Engineer: The target is the Rho-binding antiterminator from Bacteroidota: MKREPYHPISCDFHSELELLAMRGTACEIVYLDEKDQTRTITDQIADLYTRRKEEFLLLRNGLTIRLDRLVSVNGMALKNYC

The starting binder is an antibody Fv, numbered sequentially along each chain: VH: QVQLVQSGAEVKKPGSSVKVSCKASGYDLEDDVIHWVRQAPGQGLEWMGWIHQHSGFTQYNEKFKGRVTITADKSTSTAYMELSSLRSEDTAVYYCARFSDSSGYWGQGTTVTVSS VL: DIQMTQSPSSLSASVGDRVTITCKASQNIGDYLAWYQQKPGKAPKSLISSGSSLQSGVPSRFSGSGSGTDFTLTISSLQPEDFATYFCQQIHSQPYTFGQGTKVEIK

Backbone model:
């Protein structure tokens, strides 16, 4: 499967993710999977990390999501941040 | 071609420990969560835990809490599972696996036999 | 822990038959369910993810359906190479539990 180039998310949205990870509370995450299908999961963010200039989150369930594949977190839509 | 290659079969005595390795090749493992799953003879599959190699985070099945340790060496693309205080019911084939939405890869399995 | 119950435990079928295996979760798991095939002496092989998404390289005669608690794996026309044991697994909540397996024997 061809990987799309990574497009960094806004610093404001990244800061919101950092706060959620620090709180350790479950959040509702809507994202696009490897087949471009919208998926929803509720889980805690275990970590935020950078690898090869791409940014990711890791959920407690072991799922990793590249941050530009996120649609919304707790109803906060990525498209509303620049 | 993605491959997960595990260490060889082991025969162990009760009360001892076993450490199984899982070396990945054919892709970059740093993004991956490596799961460990076992299968006793003639039985179903049992999830033991996972490790995220980049961050070092682990999660364990509570059934094995205190007896299982999952580690990774990023420099060699190798994950390890160590099970201590072995009992005869720990006799099983131990698998490492990588799952994703589009693909799943399993190691060939490592047979661990616990007998007196 | 989420219990996964498969039906039947075993079945015998002829080449060309339509085979149906069911998997029931003890609670709602959305579509976070995977199906695996395992032949004797071999590691499991991934067939289906997300309840219905066919894994790369898996023949189209395999299909998955269902959501919530009730899931089905279907083999539309059984082939000789489909003799195996089939497992479901929920990947919704830890621990990620498996069904007990369904052994498919070719008559």
């Amino acid at each position: 499967m061809k990987r799309e180039p990574y497009h960094p998310i806004s610093c404001d949205f990244h800061s919101e993710l950092e706060l959620l990870a620090m709180r350790g509370t479950a959040c509702e995450i809507v994202y696009l999977d490897e087949k471009d299908q919208t998926r929803t999961i509720t889980d805690q963010i275990a970590d935020l990390y950078t690898r090869r200039k791409e940014e990711f989150l890791l959920l407690r369930n072991g799922l990793t999501i590249r941050l530009d594949r996120l649609v919304s977190v707790n109803g906060m839509a990525l498209k509303n941040y620049c | 071609q993605v491959q997960l290659v595990q260490s060889g079969a082991e025969v162990k005595k009760p009360g001892s420990s076993v450490k199984v390795s899982c070396k990945a090749s054919g892709y970059d493992l740093e993004d991956d969560v490596i799961h460990w799953v076992r299968q006793a003879p003639g039985q179903g599959l049992e999830w033991m835990g996972w490790i995220h190699q980049h961050s070092g985070f682990t999660q364990y099945n509570e059934k094995f809490k205190g007896r299982v340790t999952i580690t990774a060496d990023k420099s060699t693309s190798t994950a390890y599972m160590e099970l201590s205080s072995l009992r005869s019911e720990d006799t099983a084939v131990y698998y490492c696996a990588r799952f994703s939405d589009s693909s799943g890869y399993w190691g060939q399995g490592t047979t661990v036999t616990v007998s007196s | 822990d989420i219990q996964m119950t498969q039906s039947p435990s075993s079945l015998s079928a002829s080449v060309g038959d339509r085979v149906t295996i069911t998997c029931k979760a003890s609670q709602n798991i959305g579509d976070y369910l995977a199906w695996y095939q395992q032949k004797p002496g071999k590691a499991p092989k991934s067939l289906i993810s997300s309840g219905s998404s066919l894994q790369s390289g898996v023949p189209s005669r395999f299909s998955g359906s269902g959501s919530g608690t009730d899931f089905t794996l279907t083999i539309s026309s059984l082939q000789p190479e489909d003799f195996a044991t089939y497992f479901c697994q929920q990947i919704h909540s830890q621990p990620y539990t498996f069904g007990q397996g369904t052994k498919v024997e070719i008559k």

How does it sit?

Analyst: It lies across the target's strands. Heavy-chain Trp50, His52 and Phe57 gather around target Leu58, and light-chain Tyr96 meets target Asn61. Acidic binder residues pair with target Arg39, Arg51 and Arg52. All structures and outcomes here are computed, with no experimental confirmation.

Engineer: What does heavy-chain His54 to Phe do?

Analyst: The histidine rests on target Tyr49 and hydrogen-bonds to the Thr50 backbone. The mutation is predicted to be harmless, but is not kept. Phenylalanine lies against target Tyr49, Thr50 and Arg51, perhaps trading the bond for packing.

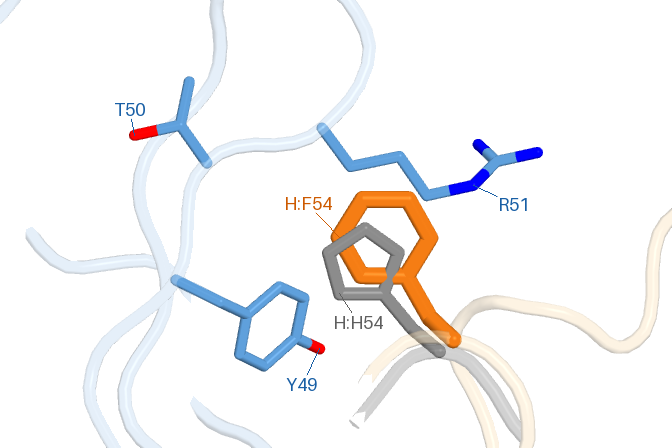
Heavy-chain His54 to Phe, with the old side chain gray, the new one orange, and target Tyr49, Thr50 and Arg51 blue. These views use one predicted model apiece and draw its polar contacts as dashes; the text goes by what most predictions agree on, which may be fewer bonds.

Engineer: And heavy-chain Glu30 to Phe with heavy-chain Asp101 to Ser?

Analyst: Glu30 forms a salt bridge with target Arg51, while Asp101 touches target Glu34, near Asp33. This candidate ranks lower and has no reliable pose. Losing the bridge may matter, but neither mutation is isolated.

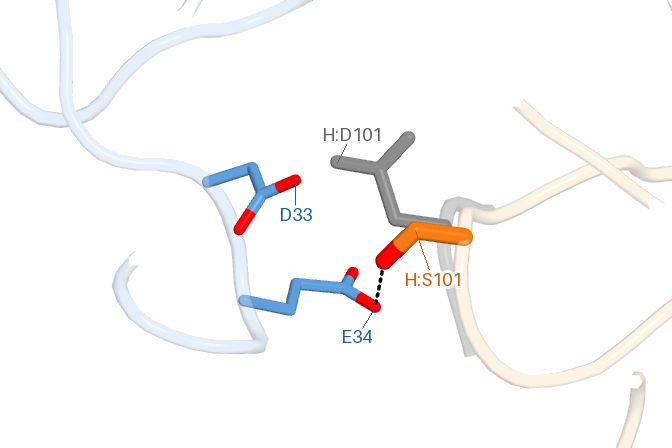
Heavy-chain Asp101 to Ser beside target Asp33 and Glu34.

Engineer: Light-chain Ser53 to Ile?

Analyst: The serine grazes target Lys35. The ranking holds steady, so the parent sequence stays. Isoleucine only brushes target Arg39, probably too peripheral to help, and the salt bridge from heavy-chain Glu30 disappears without evident cost.

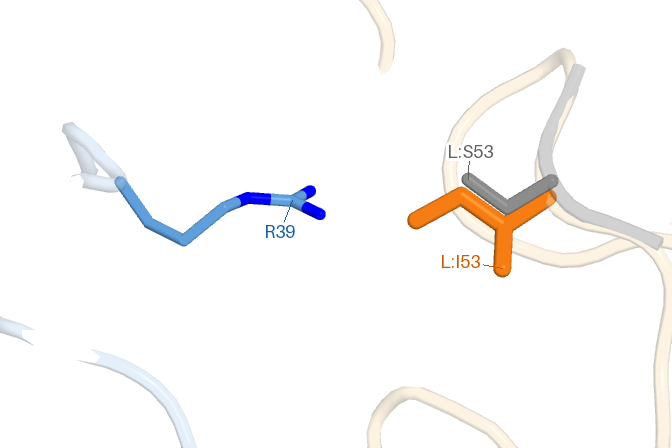
Light-chain Ser53 to Ile near target Arg39, with the old binder laid onto the new pose.

Engineer: What about light-chain Tyr32 to Phe?

Analyst: Tyrosine contacts target Ile41 and hydrogen-bonds to the Thr40 backbone. The mutation is computed to be neutral and is left out. Phenylalanine packs against target Arg39 and Ile41, suggesting that the ring suffices here.

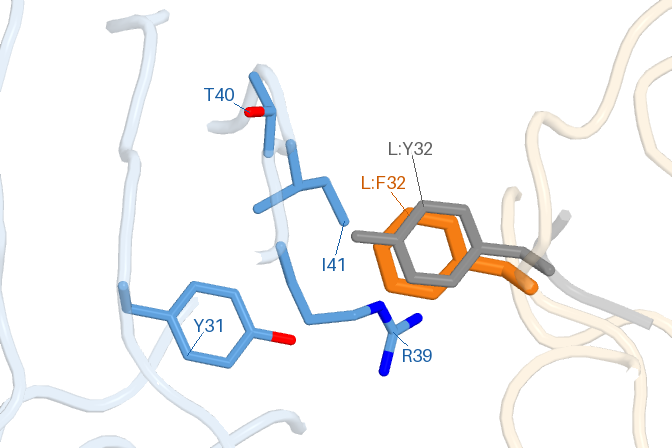
Light-chain Tyr32 to Phe with target Tyr31, Arg39, Thr40 and Ile41.

Engineer: Light-chain Leu54 to Glu?

Analyst: The leucine's backbone hydrogen-bonds to target Lys35. This candidate ranks level with the parent sequence, which stands. Glutamate hardly reaches that lysine, but a new bond from light-chain Ser53 to target Arg39 may compensate.

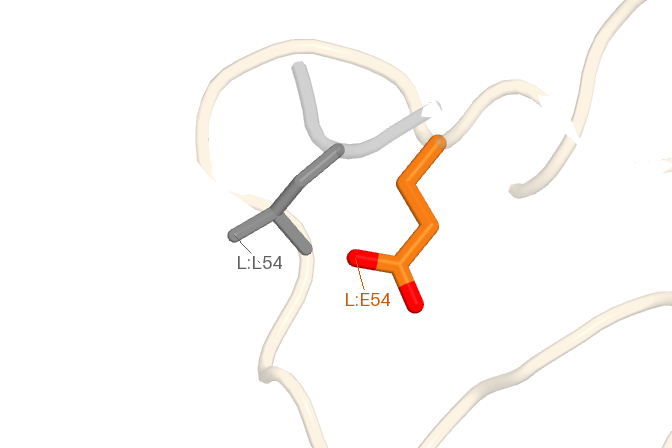
Light-chain Leu54 to Glu, with no target residue close enough to draw.

Engineer: How does heavy-chain His52 to Phe fare?

Analyst: The histidine sits against target Tyr49 and Leu58, hydrogen-bonding to the tyrosine. The modelled interface deteriorates, leaving no trustworthy pose. Phenylalanine lacks ring nitrogens, so the missing bond is a plausible cause.

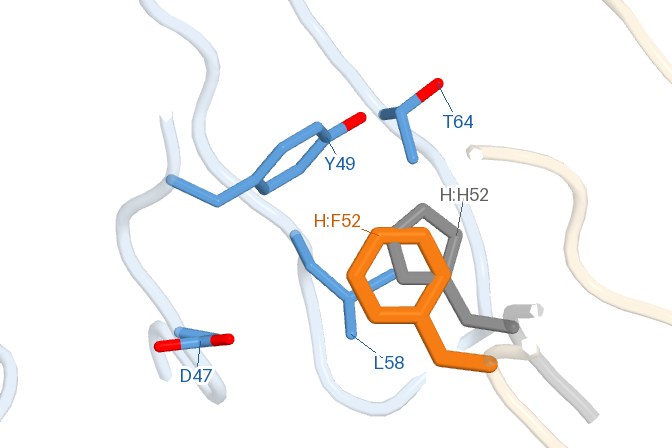
Heavy-chain His52 to Phe among target Asp47, Tyr49, Leu58 and Thr64.

Engineer: And light-chain Gln94 to Val?

Analyst: Glutamine hydrogen-bonds to the backbone of target Arg60. The mutation is computed to be strongly favorable and enters the parent sequence. Valine packs against target Arg60 and Asn61. Light-chain Ile91 gains a backbone bond to that asparagine, and heavy-chain Asp101 leaves target Glu34 to bond with Tyr31 and pair with Arg39. A compact side chain may let the whole binder settle better.

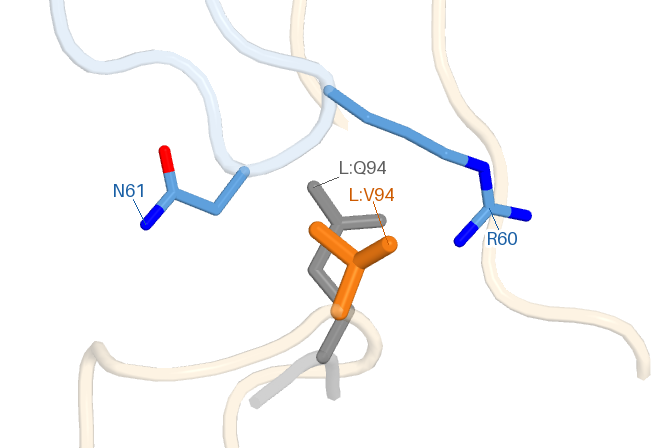
Light-chain Gln94 to Val beside target Arg60 and Asn61.

Engineer: Heavy-chain Val33 to Glu with light-chain Tyr32 to Leu?

Analyst: Val33 rests on target Gly62. Tyr32 now lies along target Arg39, Thr40 and Ile41, bonding to Tyr31 and the Thr40 backbone. The candidate ranks far lower and cannot be placed reliably. Burying a charge or losing the ring could each be responsible.

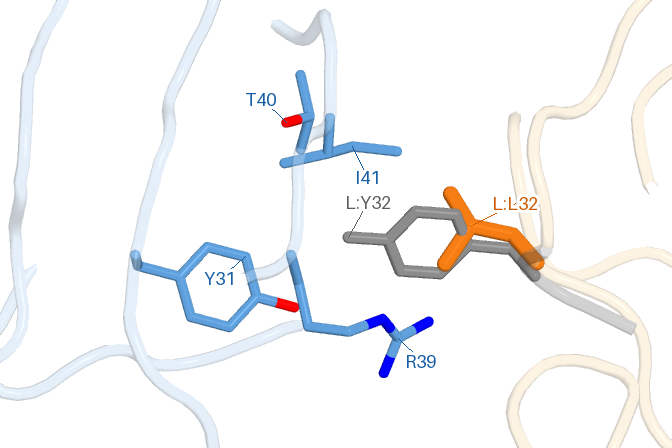
Light-chain Tyr32 to Leu, laid onto the earlier pose, with target Tyr31, Arg39, Thr40 and Ile41.

Engineer: What about heavy-chain Asp101 to Lys with light-chain Tyr32 to Glu?

Analyst: Both original residues engage target Tyr31 and Arg39. The modelled interface deteriorates sharply, and the pose is uncertain. Lysine might suit nearby target Asp33, but losing the salt bridge and the aromatic packing together may outweigh that.

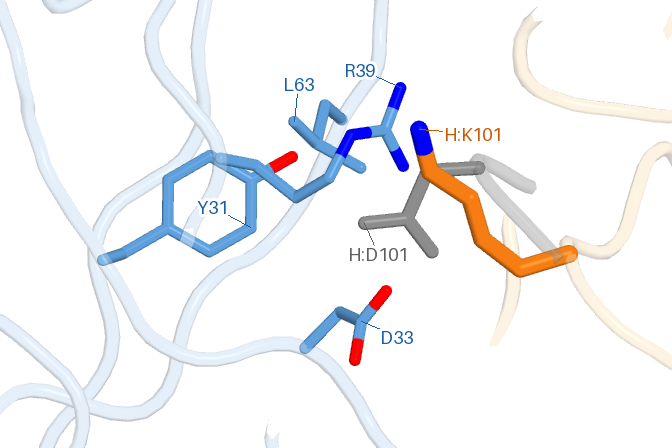
Heavy-chain Asp101 to Lys, laid onto the earlier pose, with target Tyr31, Asp33, Arg39 and Leu63.

Engineer: Light-chain Asp31 to Ser?

Analyst: The aspartate forms a salt bridge with target Arg39. Serine is predicted to be harmless, though it is not adopted. It hydrogen-bonds to the same arginine, which loses other binder contacts, so charge pairing there seems dispensable.

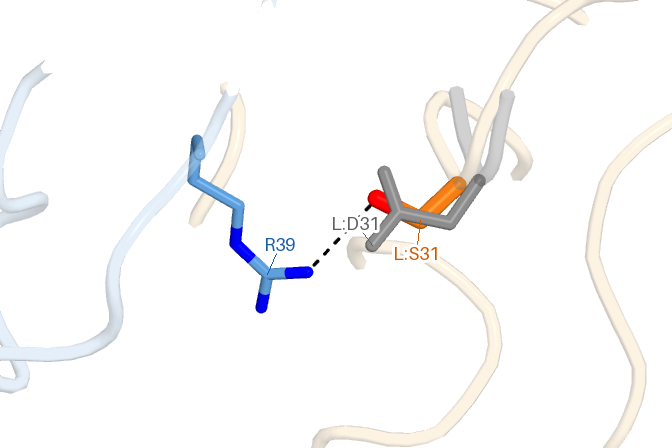
Light-chain Asp31 to Ser beside target Arg39.

Engineer: And light-chain Asp31 to Pro?

Analyst: Starting from the same salt bridge, this mutation is computed to be strongly unfavorable. No dependable pose emerges. Unlike serine, proline offers no side-chain hydrogen bond, and it may distort the loop.

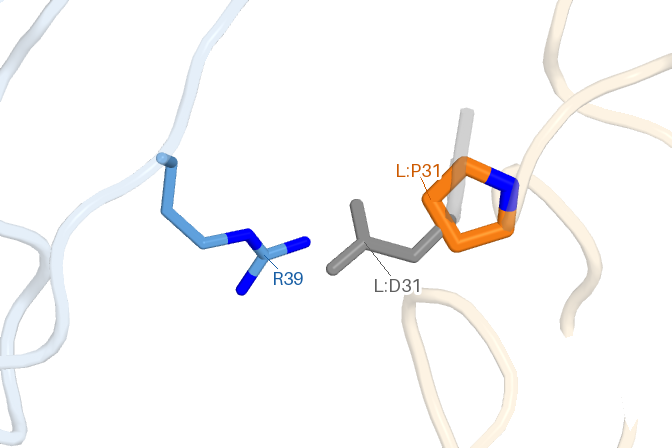
Light-chain Asp31 to Pro beside target Arg39.

Engineer: Heavy-chain His54 to Phe together with heavy-chain Phe57 to Val?

Analyst: His54 still meets target Tyr49 and Thr50, while Phe57 covers target Ala46, Asp47 and Leu58. The modelled interface improves, and both mutations join the parent sequence. Phe54 spans target Tyr49 through Arg51, Val57 retains target Asp47 and Leu58, and heavy-chain Asp31 gains packing and a hydrogen bond with target Tyr49. The smaller valine may help the loop settle, but it never appears alone, and Phe54 was neutral in an earlier background, so credit goes to the pair.

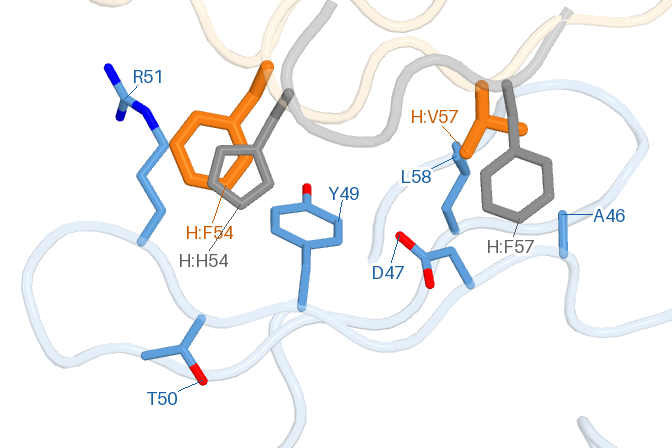
Heavy-chain His54 to Phe and Phe57 to Val with target Ala46, Asp47, Tyr49, Thr50, Arg51 and Leu58.

Engineer: Heavy-chain Gln59 to Met?

Analyst: Glutamine leans on target Arg60 and hydrogen-bonds to it. The ranking is essentially unchanged, so glutamine stays. Methionine preserves only the packing, which appears to be enough.

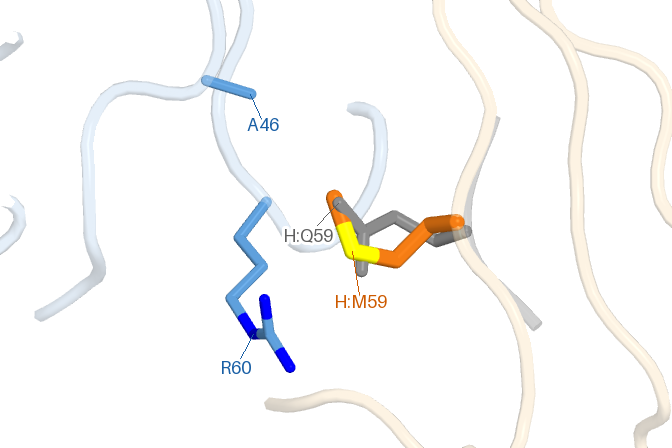
Heavy-chain Gln59 to Met near target Ala46 and Arg60.

Engineer: What of heavy-chain Ser103 to Glu with light-chain His92 to Tyr?

Analyst: Ser103 has no consistent target contact. His92 touches target Ile41 and bonds through its backbone to target Asn61. The pair is computed to be neutral and is set aside. Glutamate finds no lasting partner, while tyrosine keeps the histidine's contacts and adds a bond to the target Thr42 backbone, apparently worth little.

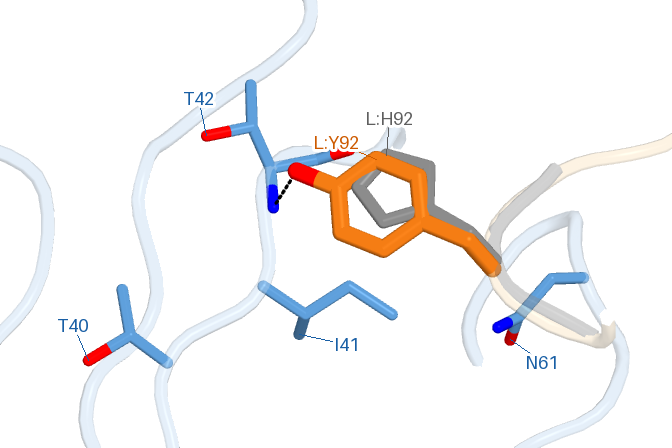
Light-chain His92 to Tyr with target Thr40, Ile41, Thr42 and Asn61.

Engineer: And light-chain His92 to Tyr alone?

Analyst: Against the histidine on target Ile41 and Asn61, it ranks about equal and is not kept. The bond to target Thr42 recurs, while heavy-chain Asp31 trades target Tyr49 for a salt bridge with Arg51. The glutamate therefore seems not to mask a gain.

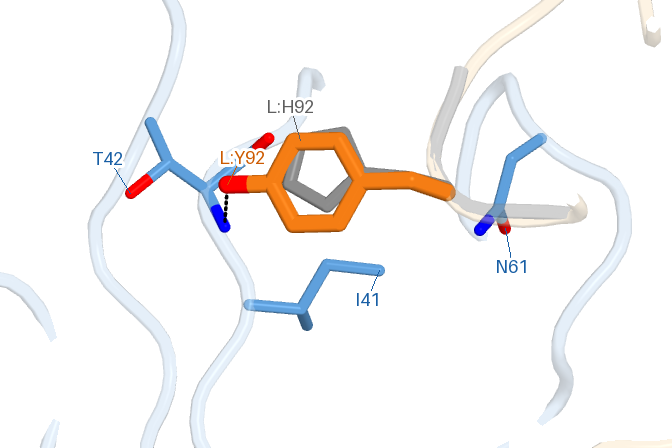
Light-chain His92 to Tyr beside target Ile41, Thr42 and Asn61.

Engineer: Light-chain Ile91 to Leu?

Analyst: Isoleucine bonds to target Asn61 through its backbone. The swap is predicted to be harmless, and the parent sequence remains. Leucine makes the same bond, presumably because it does not involve the side chain.

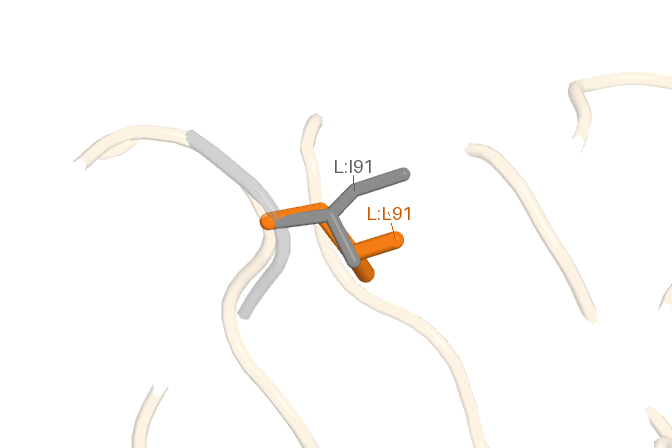
Light-chain Ile91 to Leu, with no target residue near enough to show.

Engineer: Heavy-chain Val33 to Ile with heavy-chain Ser55 to His?

Analyst: Val33 sits on target Gly62, and Ser55 skims target Asp47 and Leu58. This candidate ranks much lower. Isoleucine keeps the glycine contact and the new histidine packs against target Tyr49, but heavy-chain Asp31 loses that tyrosine and heavy-chain His52 stops packing on it. Crowding is plausible, though either mutation could cause it.

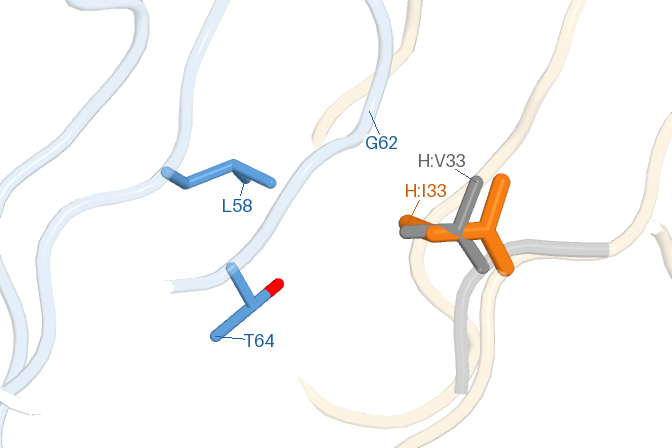
Heavy-chain Val33 to Ile near target Leu58, Gly62 and Thr64.

Engineer: Which design ranks highest overall?

Analyst: The one carrying light-chain Gln94 to Val with heavy-chain His54 to Phe and Phe57 to Val. It ranks far above the start, with a moderately confident predicted interface.

Its sequence is: VH: QVQLVQSGAEVKKPGSSVKVSCKASGYDLEDDVIHWVRQAPGQGLEWMGWIHQFSGVTQYNEKFKGRVTITADKSTSTAYMELSSLRSEDTAVYYCARFSDSSGYWGQGTTVTVSS VL: DIQMTQSPSSLSASVGDRVTITCKASQNIGDYLAWYQQKPGKAPKSLISSGSSLQSGVPSRFSGSGSGTDFTLTISSLQPEDFATYFCQQIHSVPYTFGQGTKVEIK

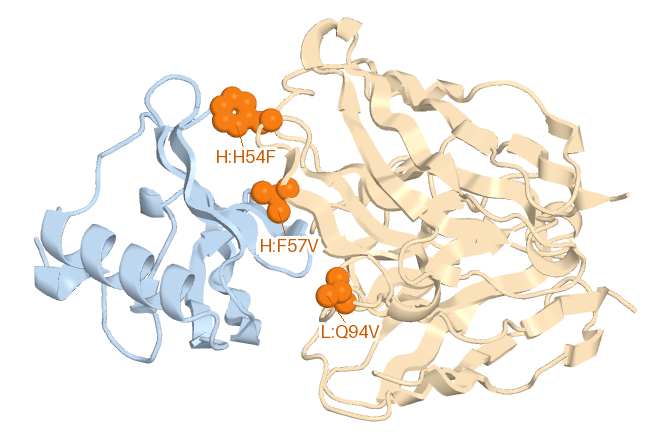
The final complex, with the target pale blue, the binder pale orange, and side chains that differ from the start as orange spheres.

Engineer: What does this target want from a binder?

Analyst: The predictions favor a compact hydrophobic residue, valine, at light-chain 94 against target Arg60 and Asn61, with heavy-chain Trp50 and light-chain Tyr96 on the same loop. Around target Tyr49 and Leu58, they favor hydrogen-bonding heavy-chain His52 alongside the nonpolar Phe54 and Val57 pair. Near target Arg39, light-chain 31 accepts aspartate or serine, and proline is best avoided.

Less certainly, since the evidence comes from paired mutations, they favor an aromatic ring at light-chain 32, aspartate at heavy-chain 101, and no added bulk or charge at heavy-chain 33 and 55. An extra hydrogen bond alone need not improve predicted binding.